The target is a DUF1667 domain-containing protein from Clostridia, possibly a single domain of it.

Target sequence: MELICILCPRGCHLQAELRDGQVVVSGNSCPRGERYGQEELTHPVRTVTSSVYVANGKGKMLSVKTNRPVAKESIPMVLEALADLQVAAPIRVGDVILGDVAGTGADIVATRNVPIV

Starting design, a 64-residue minibinder: MKFVANKMPYHWEIIIFDYDTGKPVYGYLVKEPEYSREDMRQIAINIIKKEGFDTDRVEELPPN

Predicted complex (target, then binder):
């Protein structure tokens, strides 16, 4: 299986194969790329980032993320759950915007403050 | 594809959008706050290639 490492700007082209119950990775320039290839072949996860509309925010968007990694396959459902969401100021970093997003067990939390305007 | 890279105190946040619809299709947290904006552009391009998104049109949007 051929992969592109997304952990750093280098973008190493990896080869990851399952051999005798073990994932063997080559093409990485650093140990992080080897671990990335192992996880990507078996159980790929992501901390998902997005933005949501702030009501009365003059077109401003609130930066958000999942509070824990979710399955990569869940990204479309997470983003869909956020697509029509509106939140009202004030918002503080860490506020839970949406609990158990898309049934993933992760919450959507704010990553910046939004004051009342 | 379009993307935005938002700098946070302890990380960066990348969001990637479909070029034609403008809808988000991907979001990714970069743990290294010390990386540059140019590094974010390169990581976004790497994601676009890895996920098989359209590489012919890649436009960076202003930060949120």
């Amino acid at each position: 299986m051929e992969l592109i490492c997304i952990l750093c700007p280098r973008g190493c082209h990896l080869q990851a194969e399952l051999r005798d119950g073990q994932v063997v990775v080559s093409g990485n320039s650093c140990p992080r790329g080897e671990r990335y290839g192992q996880e990507e072949l078996t159980h790929p996860v992501r901390t998902v980032t997005s933005s949501v509309y702030v009501a009365n925010g003059k077109g401003k968007m609130l930066s958000v993320k999942t509070n824990r990694p979710v399955a990569k396959e869940s990204i479309p459902m997470v983003l869909e759950a956020l697509a029509d969401l509106q939140v009202a100021a004030p918002i503080r970093v860490g506020d839970v915007i949406l609990g158990d997003v898309a049934g993933t067990g992760a919450d959507i939390v704010a990553t910046r403050n939004v004051p009342i305007v | 594809m379009k993307f935005v890279a938002n700098k946070m105190p302890y990380h960066w946040e990348i969001i990637i959008f479909d070029y034609d619809t403008g809808k988000p299709v991907y979001g990714y947290l970069v743990k290294e706050p010390e990386y540059s904006r140019e590094d974010m552009r390169q990581i976004a391009i790497n994601i676009i290639k890895k996920e098989g998104f359209d590489t012919d049109r890649v436009e960076e949007l202003p930060p949120n």

The binder's second and third strands lie along target T47 to S51, making backbone hydrogen bonds there. Its helix covers the target's I6 to P9 loop and reaches toward target Y36, E40 and K72, while binder M8, E13 and N64 meet target T111 or R112. All structures and binding effects described here are computed predictions, not measurements. Residues belong to the binder unless marked as the target's.

## Variant 1: Y28Q

Y28Q, in the third strand, ranks higher than the start and becomes the working design. Tyrosine rested against target I6 and R46. Glutamine gives up I6 but hydrogen-bonds to R46, keeping the backbone bond to target T49.

Nearby, G27 pairs with the backbone of target T49, E51 gains a salt bridge to target R46, and Y35 bonds to the backbone of target L7. The slimmer side chain probably lets the strands settle together, although L29 and K50 lose some contact.

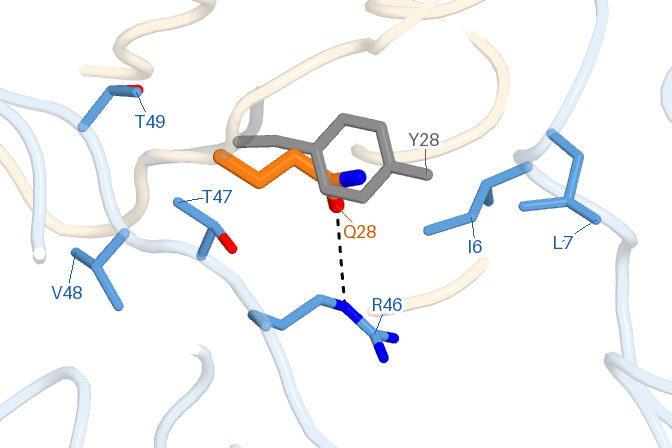
Y28Q beside target I6, R46 and T49, with the old side chain gray, the new one orange and target residues blue. Throughout, dashed lines are the polar contacts of just the one model drawn; the description keeps to bonds found in a majority of the models.

## Variant 2: K50N

The helix replacement K50N is predicted to stabilize the complex and is carried forward. Lysine formed a salt bridge with target E40 but sat near the positive target residues R46 and K72. Asparagine hydrogen-bonds to target Y36 and the backbone of target I4, and lies against target I4 and I6. These bonds and the relief of repulsion seem to outweigh the lost salt bridge.

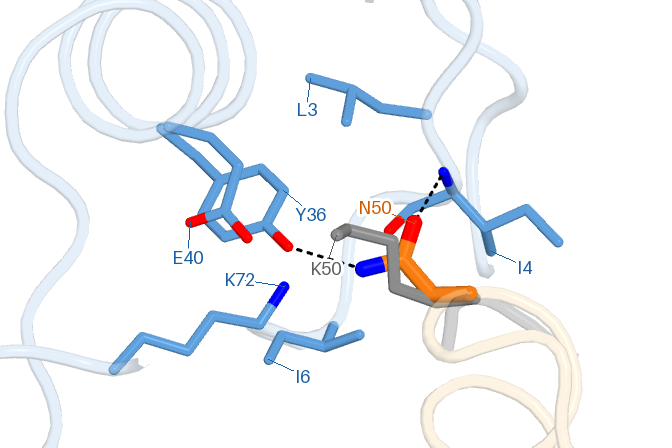
K50N with target I4, I6, Y36, E40 and K72.

## Variant 3: E32M

With E32M the ranking is essentially unchanged, so the working design keeps glutamate. Methionine only grazes target R32, ending the salt bridge there, and the bridge from E51 to target R46 also lapses. Neither appears essential.

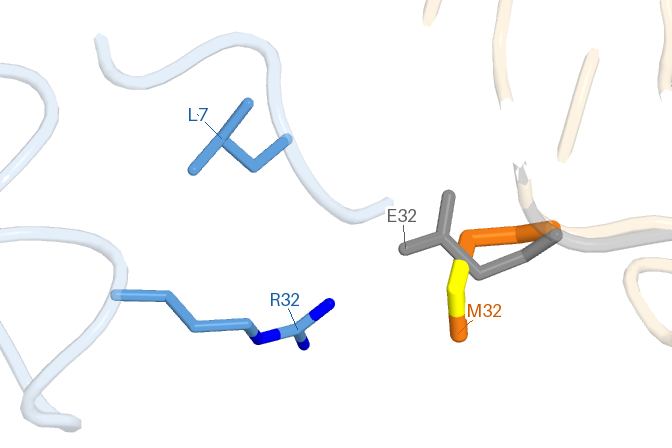
E32M with target L7 and R32.

## Variant 4: E51D

E51D ranks lower and is dropped. Glutamate on the helix bridged to both target R46 and K72, whereas the shorter aspartate reaches only K72. It escapes the like charge of target E40, but reach appears to matter more. Because variant 3 lost the R46 bridge without penalty, that loss may not be the whole explanation.

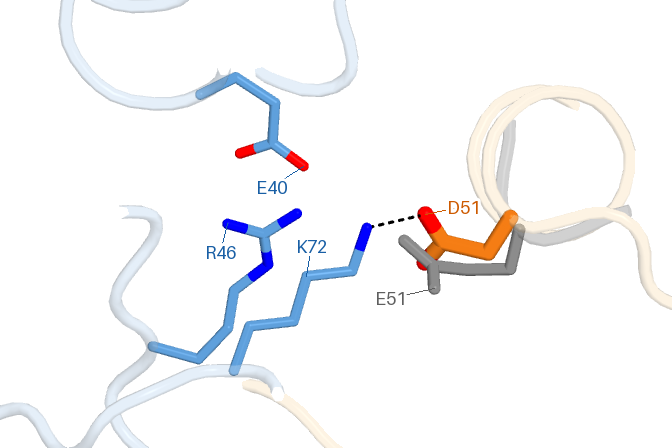
E51D with target E40, R46 and K72.

## Variant 5: I15Y, L29V, E32A, I47M

Together, I15Y, L29V, E32A and I47M are predicted to destabilize the complex greatly and are discarded. Y15 spreads from target S50 onto T49 and S63, and M47 stays against target I6. However, V29 loses target K65 and A32 loses the salt bridge to target R32. Hydrogen bonds from E13 to target T111 and from Y35 to target L7 also disappear. No single replacement can be blamed.

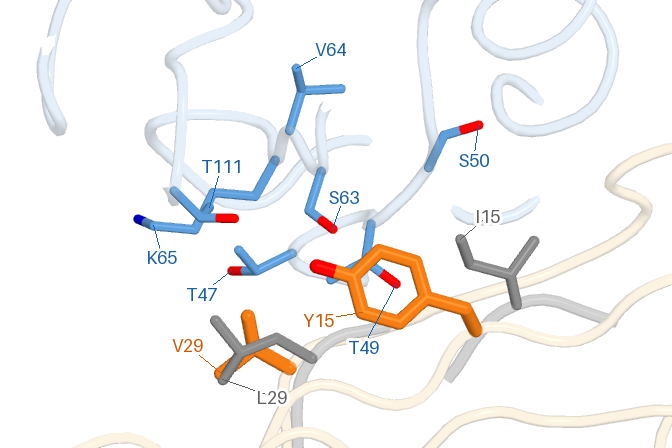
I15Y and L29V with target T47, T49, S50, S63 and K65.

## Variant 6: M8F

M8F, in the first strand, ranks level with the working design and is not adopted. Methionine touched target R112, and the ring also covers target S63 and T111. The broader contact brings no net benefit, and E51 again loses its bridge to target R46.

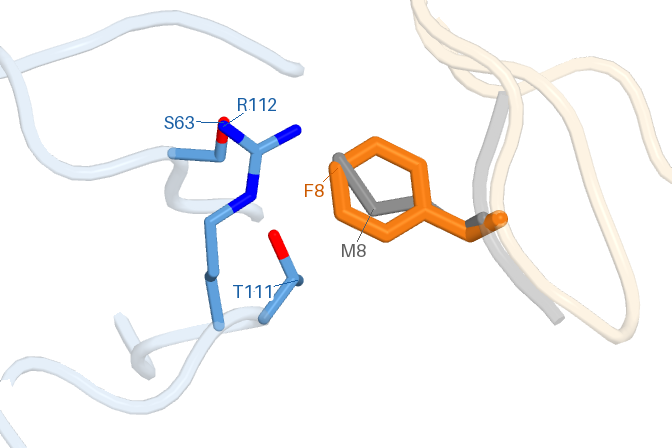
M8F with target S63, T111 and R112.

## Variant 7: I15Q

I15Q ranks higher and joins the working design. Like isoleucine, glutamine lies against target S50 from the second strand, but it adds a hydrogen bond to target S51. An amide plausibly suits this serine-lined surface better than a hydrocarbon does.

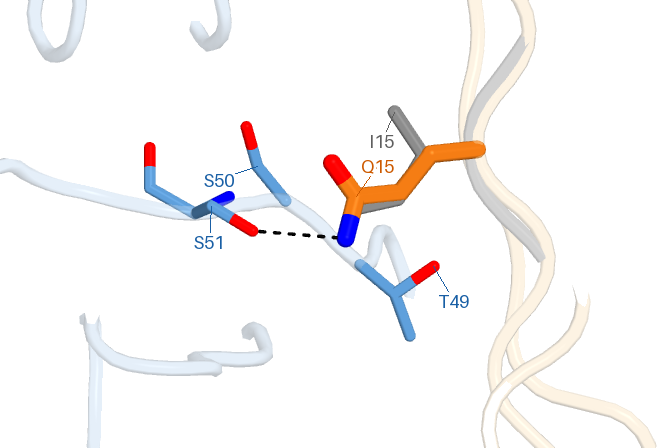
I15Q with target T49, S50 and S51.

## Variant 8: Y35F

The loop replacement Y35F makes no clear difference, and tyrosine stays. Removing the hydroxyl removes hydrogen bonds to target R32 and the backbone of target L7, while the ring remains against target C8 and P9. The ring therefore seems to be the useful part.

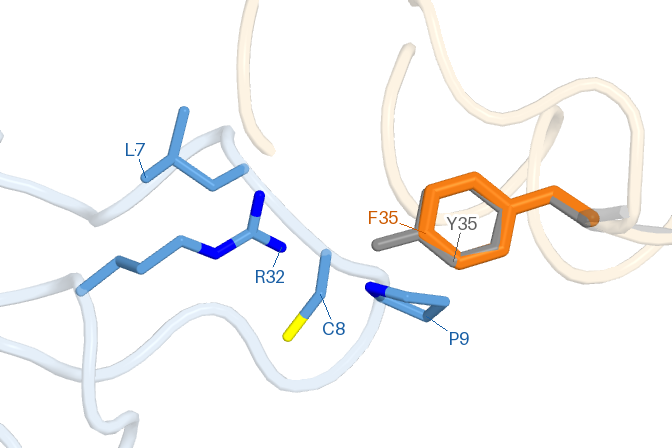
Y35F with target L7, C8, P9 and R32.

## Variant 9: M8F, Y35F, Q42L, I43V

The combination of M8F, Y35F, Q42L and I43V is predicted to stabilize the complex, and all four are carried forward. F8 adds contact with target T111, while F35 again gives up the hydroxyl's bonds. On the helix, L42 keeps contact with target P9, and V43 with target C8 and P9. N46 gains a hydrogen bond to the backbone of target C8.

A more nonpolar surface may fit this loop better. M8F and Y35F were each neutral alone, which hints at the helix replacements or a joint effect, but neither Q42L nor I43V is isolated.

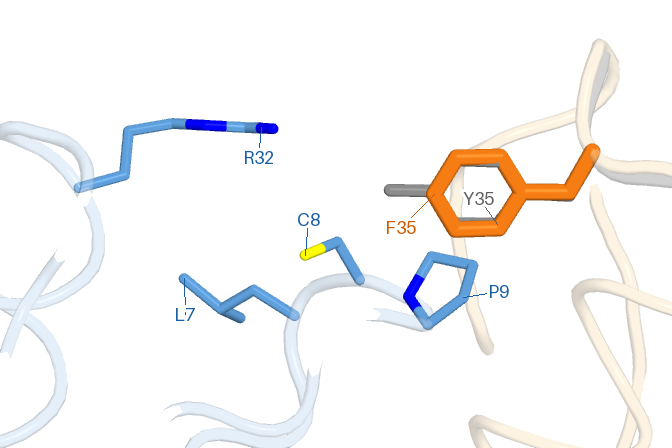
Y35F, from the combined variant, with target L7, C8, P9 and R32.

## Variant 10: I14V, V25E, F35Y, N64K

A variant bearing I14V, V25E, F35Y and N64K ranks far lower and is set aside. V14 and K64 preserve backbone bonds to target T49 and R112, and Y35 regains its hydrogen bonds. E25, like valine, only skims target I75 and L79. The contacts do not explain the drop, though placing charges near those nonpolar residues and near target R112 could be costly.

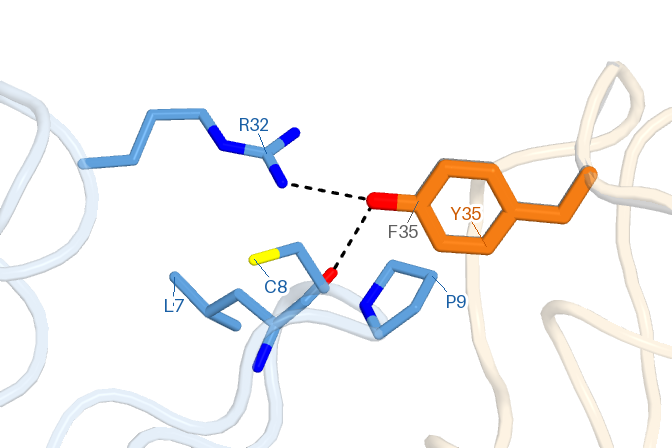
F35Y with target L7, C8, P9 and R32.

## Variant 11: Q28E, D39N, V43K, N50S

Q28E, D39N, V43K and N50S together rank far below the working design, which is retained. E28 forms a salt bridge with target R46 as E51 loses its own, and N39 still meets target P9. K43 bonds to the backbone of target I6 but abandons target C8 and P9, and N46 loses its bond to C8. Serine at binder position 50 makes none of asparagine's hydrogen bonds. The loosened helix contacts are a likely cause, though the replacements cannot be separated.

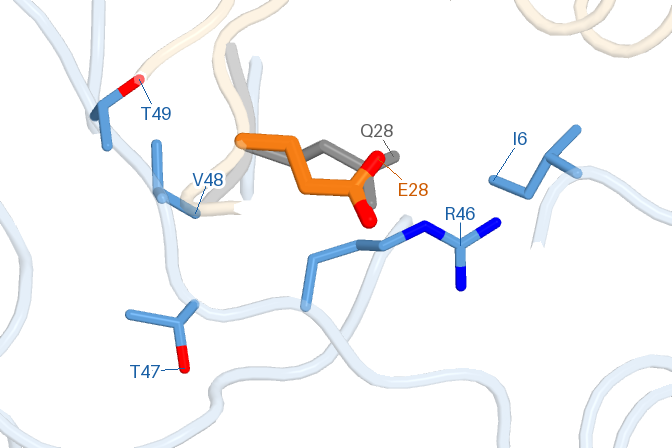
Q28E with target I6, R46, T47 and T49.

## Variant 12: L42I

L42I leaves the ranking about where it was, and leucine is kept. Isoleucine also rests on target P9. N46 loses its hydrogen bonds to the backbone of target C8 and P9 without evident cost, so those bonds are a doubtful explanation for variant 9.

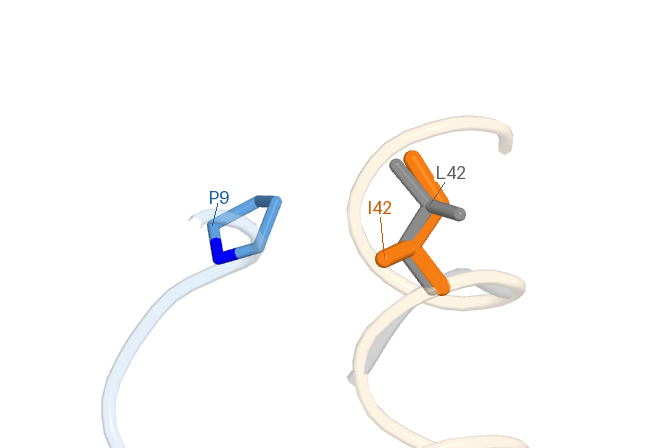
L42I with target P9.

## Variant 13: Q28R

Q28R is predicted to destabilize the complex severely and is rejected. Arginine gains contact with target I6, including a bond to its backbone, but replaces glutamine's hydrogen bond to target R46 with a like-charge encounter. G27 also loses its pairing with target T49. Repulsion and bulk probably both count, since that pairing was also absent with tyrosine here.

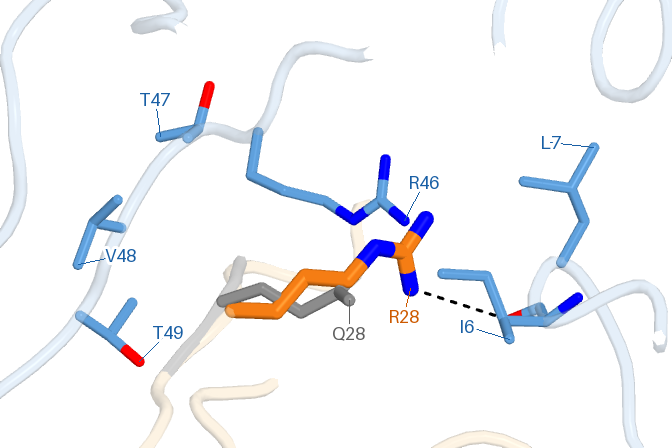
Q28R with target I6, R46, T47 and T49.

## Variant 14: L42F

Little changes in the ranking with L42F, so leucine remains. The ring contacts target P9 just as leucine and isoleucine do, suggesting that this position tolerates varied nonpolar shapes.

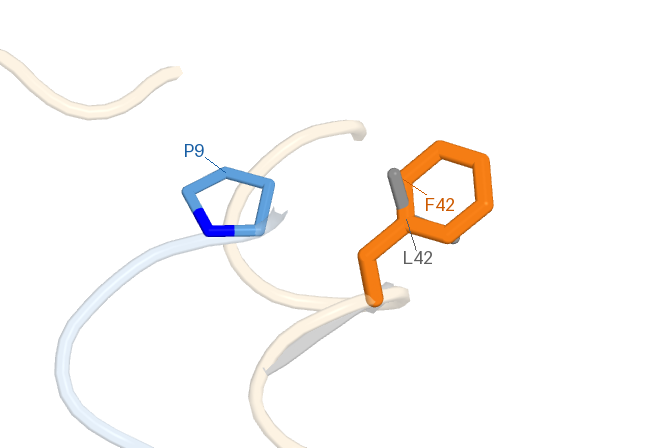
L42F with target P9.

## Variant 15: E13T

In the second strand, E13T ranks lower and is not kept. Glutamate spanned target T49 and T111, hydrogen-bonding to the latter, while threonine reaches only T49. The backbone bond from I14 to target T49 and Q28's close contact with target R46 go too, so the long side chain may help seat both strands.

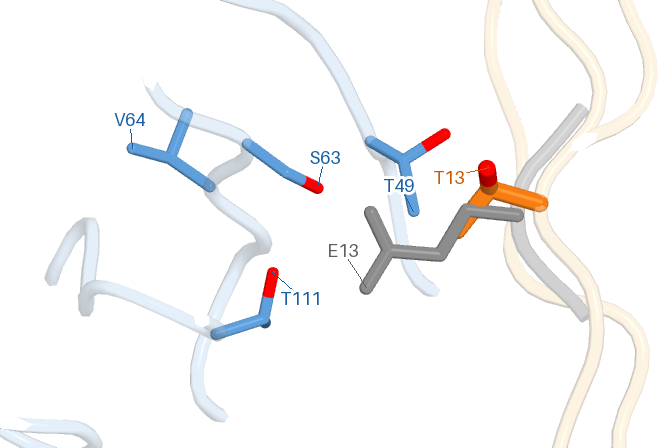
E13T with target T49, S63, V64 and T111.

## Variant 16: I14T

I14T ranks on a par with the working design, which keeps isoleucine. Either residue binds target T49 through the backbone, which probably explains why the side-chain change matters so little.

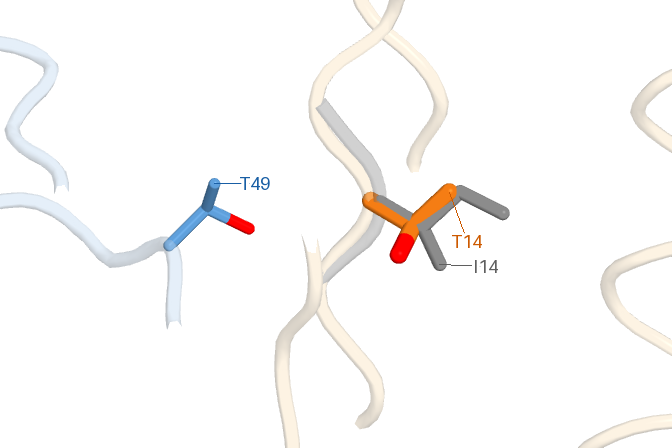
I14T with target T49.

## Variant 17: Q28Y, L29Q, N50F, E51W

Combining Q28Y, L29Q, N50F and E51W ranks far lower, and none is adopted. The binder cannot be placed reliably on the target, so its new contacts are unknown. Aromatic rings replace side chains that bonded to target I4, Y36, E40, R46 and K72, and the leucine against target T47 and K65 becomes polar. Crowding and lost polar bonds are plausible causes.

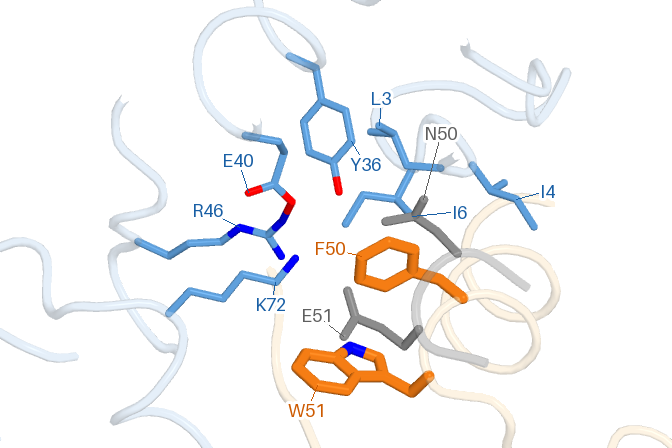
N50F and E51W with target I4, I6, Y36, E40, R46 and K72.

## The resulting design

Variant 9 is the best overall, carrying M8F, I15Q, Y28Q, Y35F, Q42L, I43V and K50N. It ranks far higher than the start, and its interface is predicted with confidence.

Final sequence: MKFVANKFPYHWEIQIFDYDTGKPVYGQLVKEPEFSREDMRLVAINIIKNEGFDTDRVEELPPN

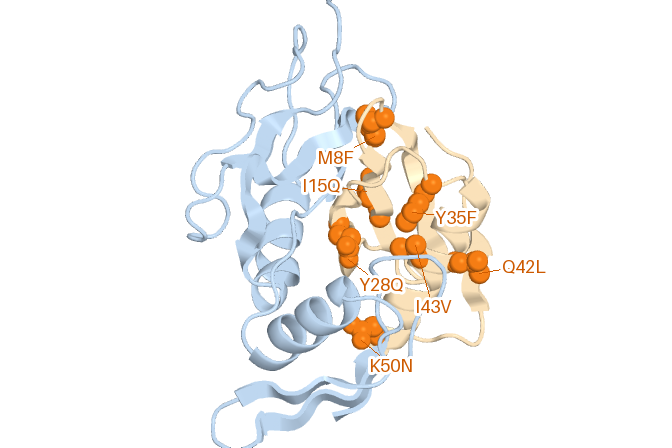
The whole final complex, with the target pale blue, the binder pale orange and side chains that differ from the start as orange spheres.

## What this target wants

The predictions favor backbone bonding from binder positions 14 and 27 to 29 to target T47 and T49, supported by neutral amides. Q28 suits target R46, Q15 suits target S51, and N50 suits the site formed by target I4, Y36 and E40. They also favor long glutamates, with E13 reaching target T111 and E51 reaching target R46 and K72.

Around target C8 and P9, the favored surface is largely nonpolar, with a ring at binder position 35, valine at 43, and leucine, isoleucine or phenylalanine at 42. Positions 8, 14 and 32 each tolerate the alternative tried alone.

The predictions argue against positive charge near target R46, bulk at binder position 28, and shortening E13 or E51. Lysine at 43 and rings at 50 and 51 are also suspect, though they appear only in combined variants.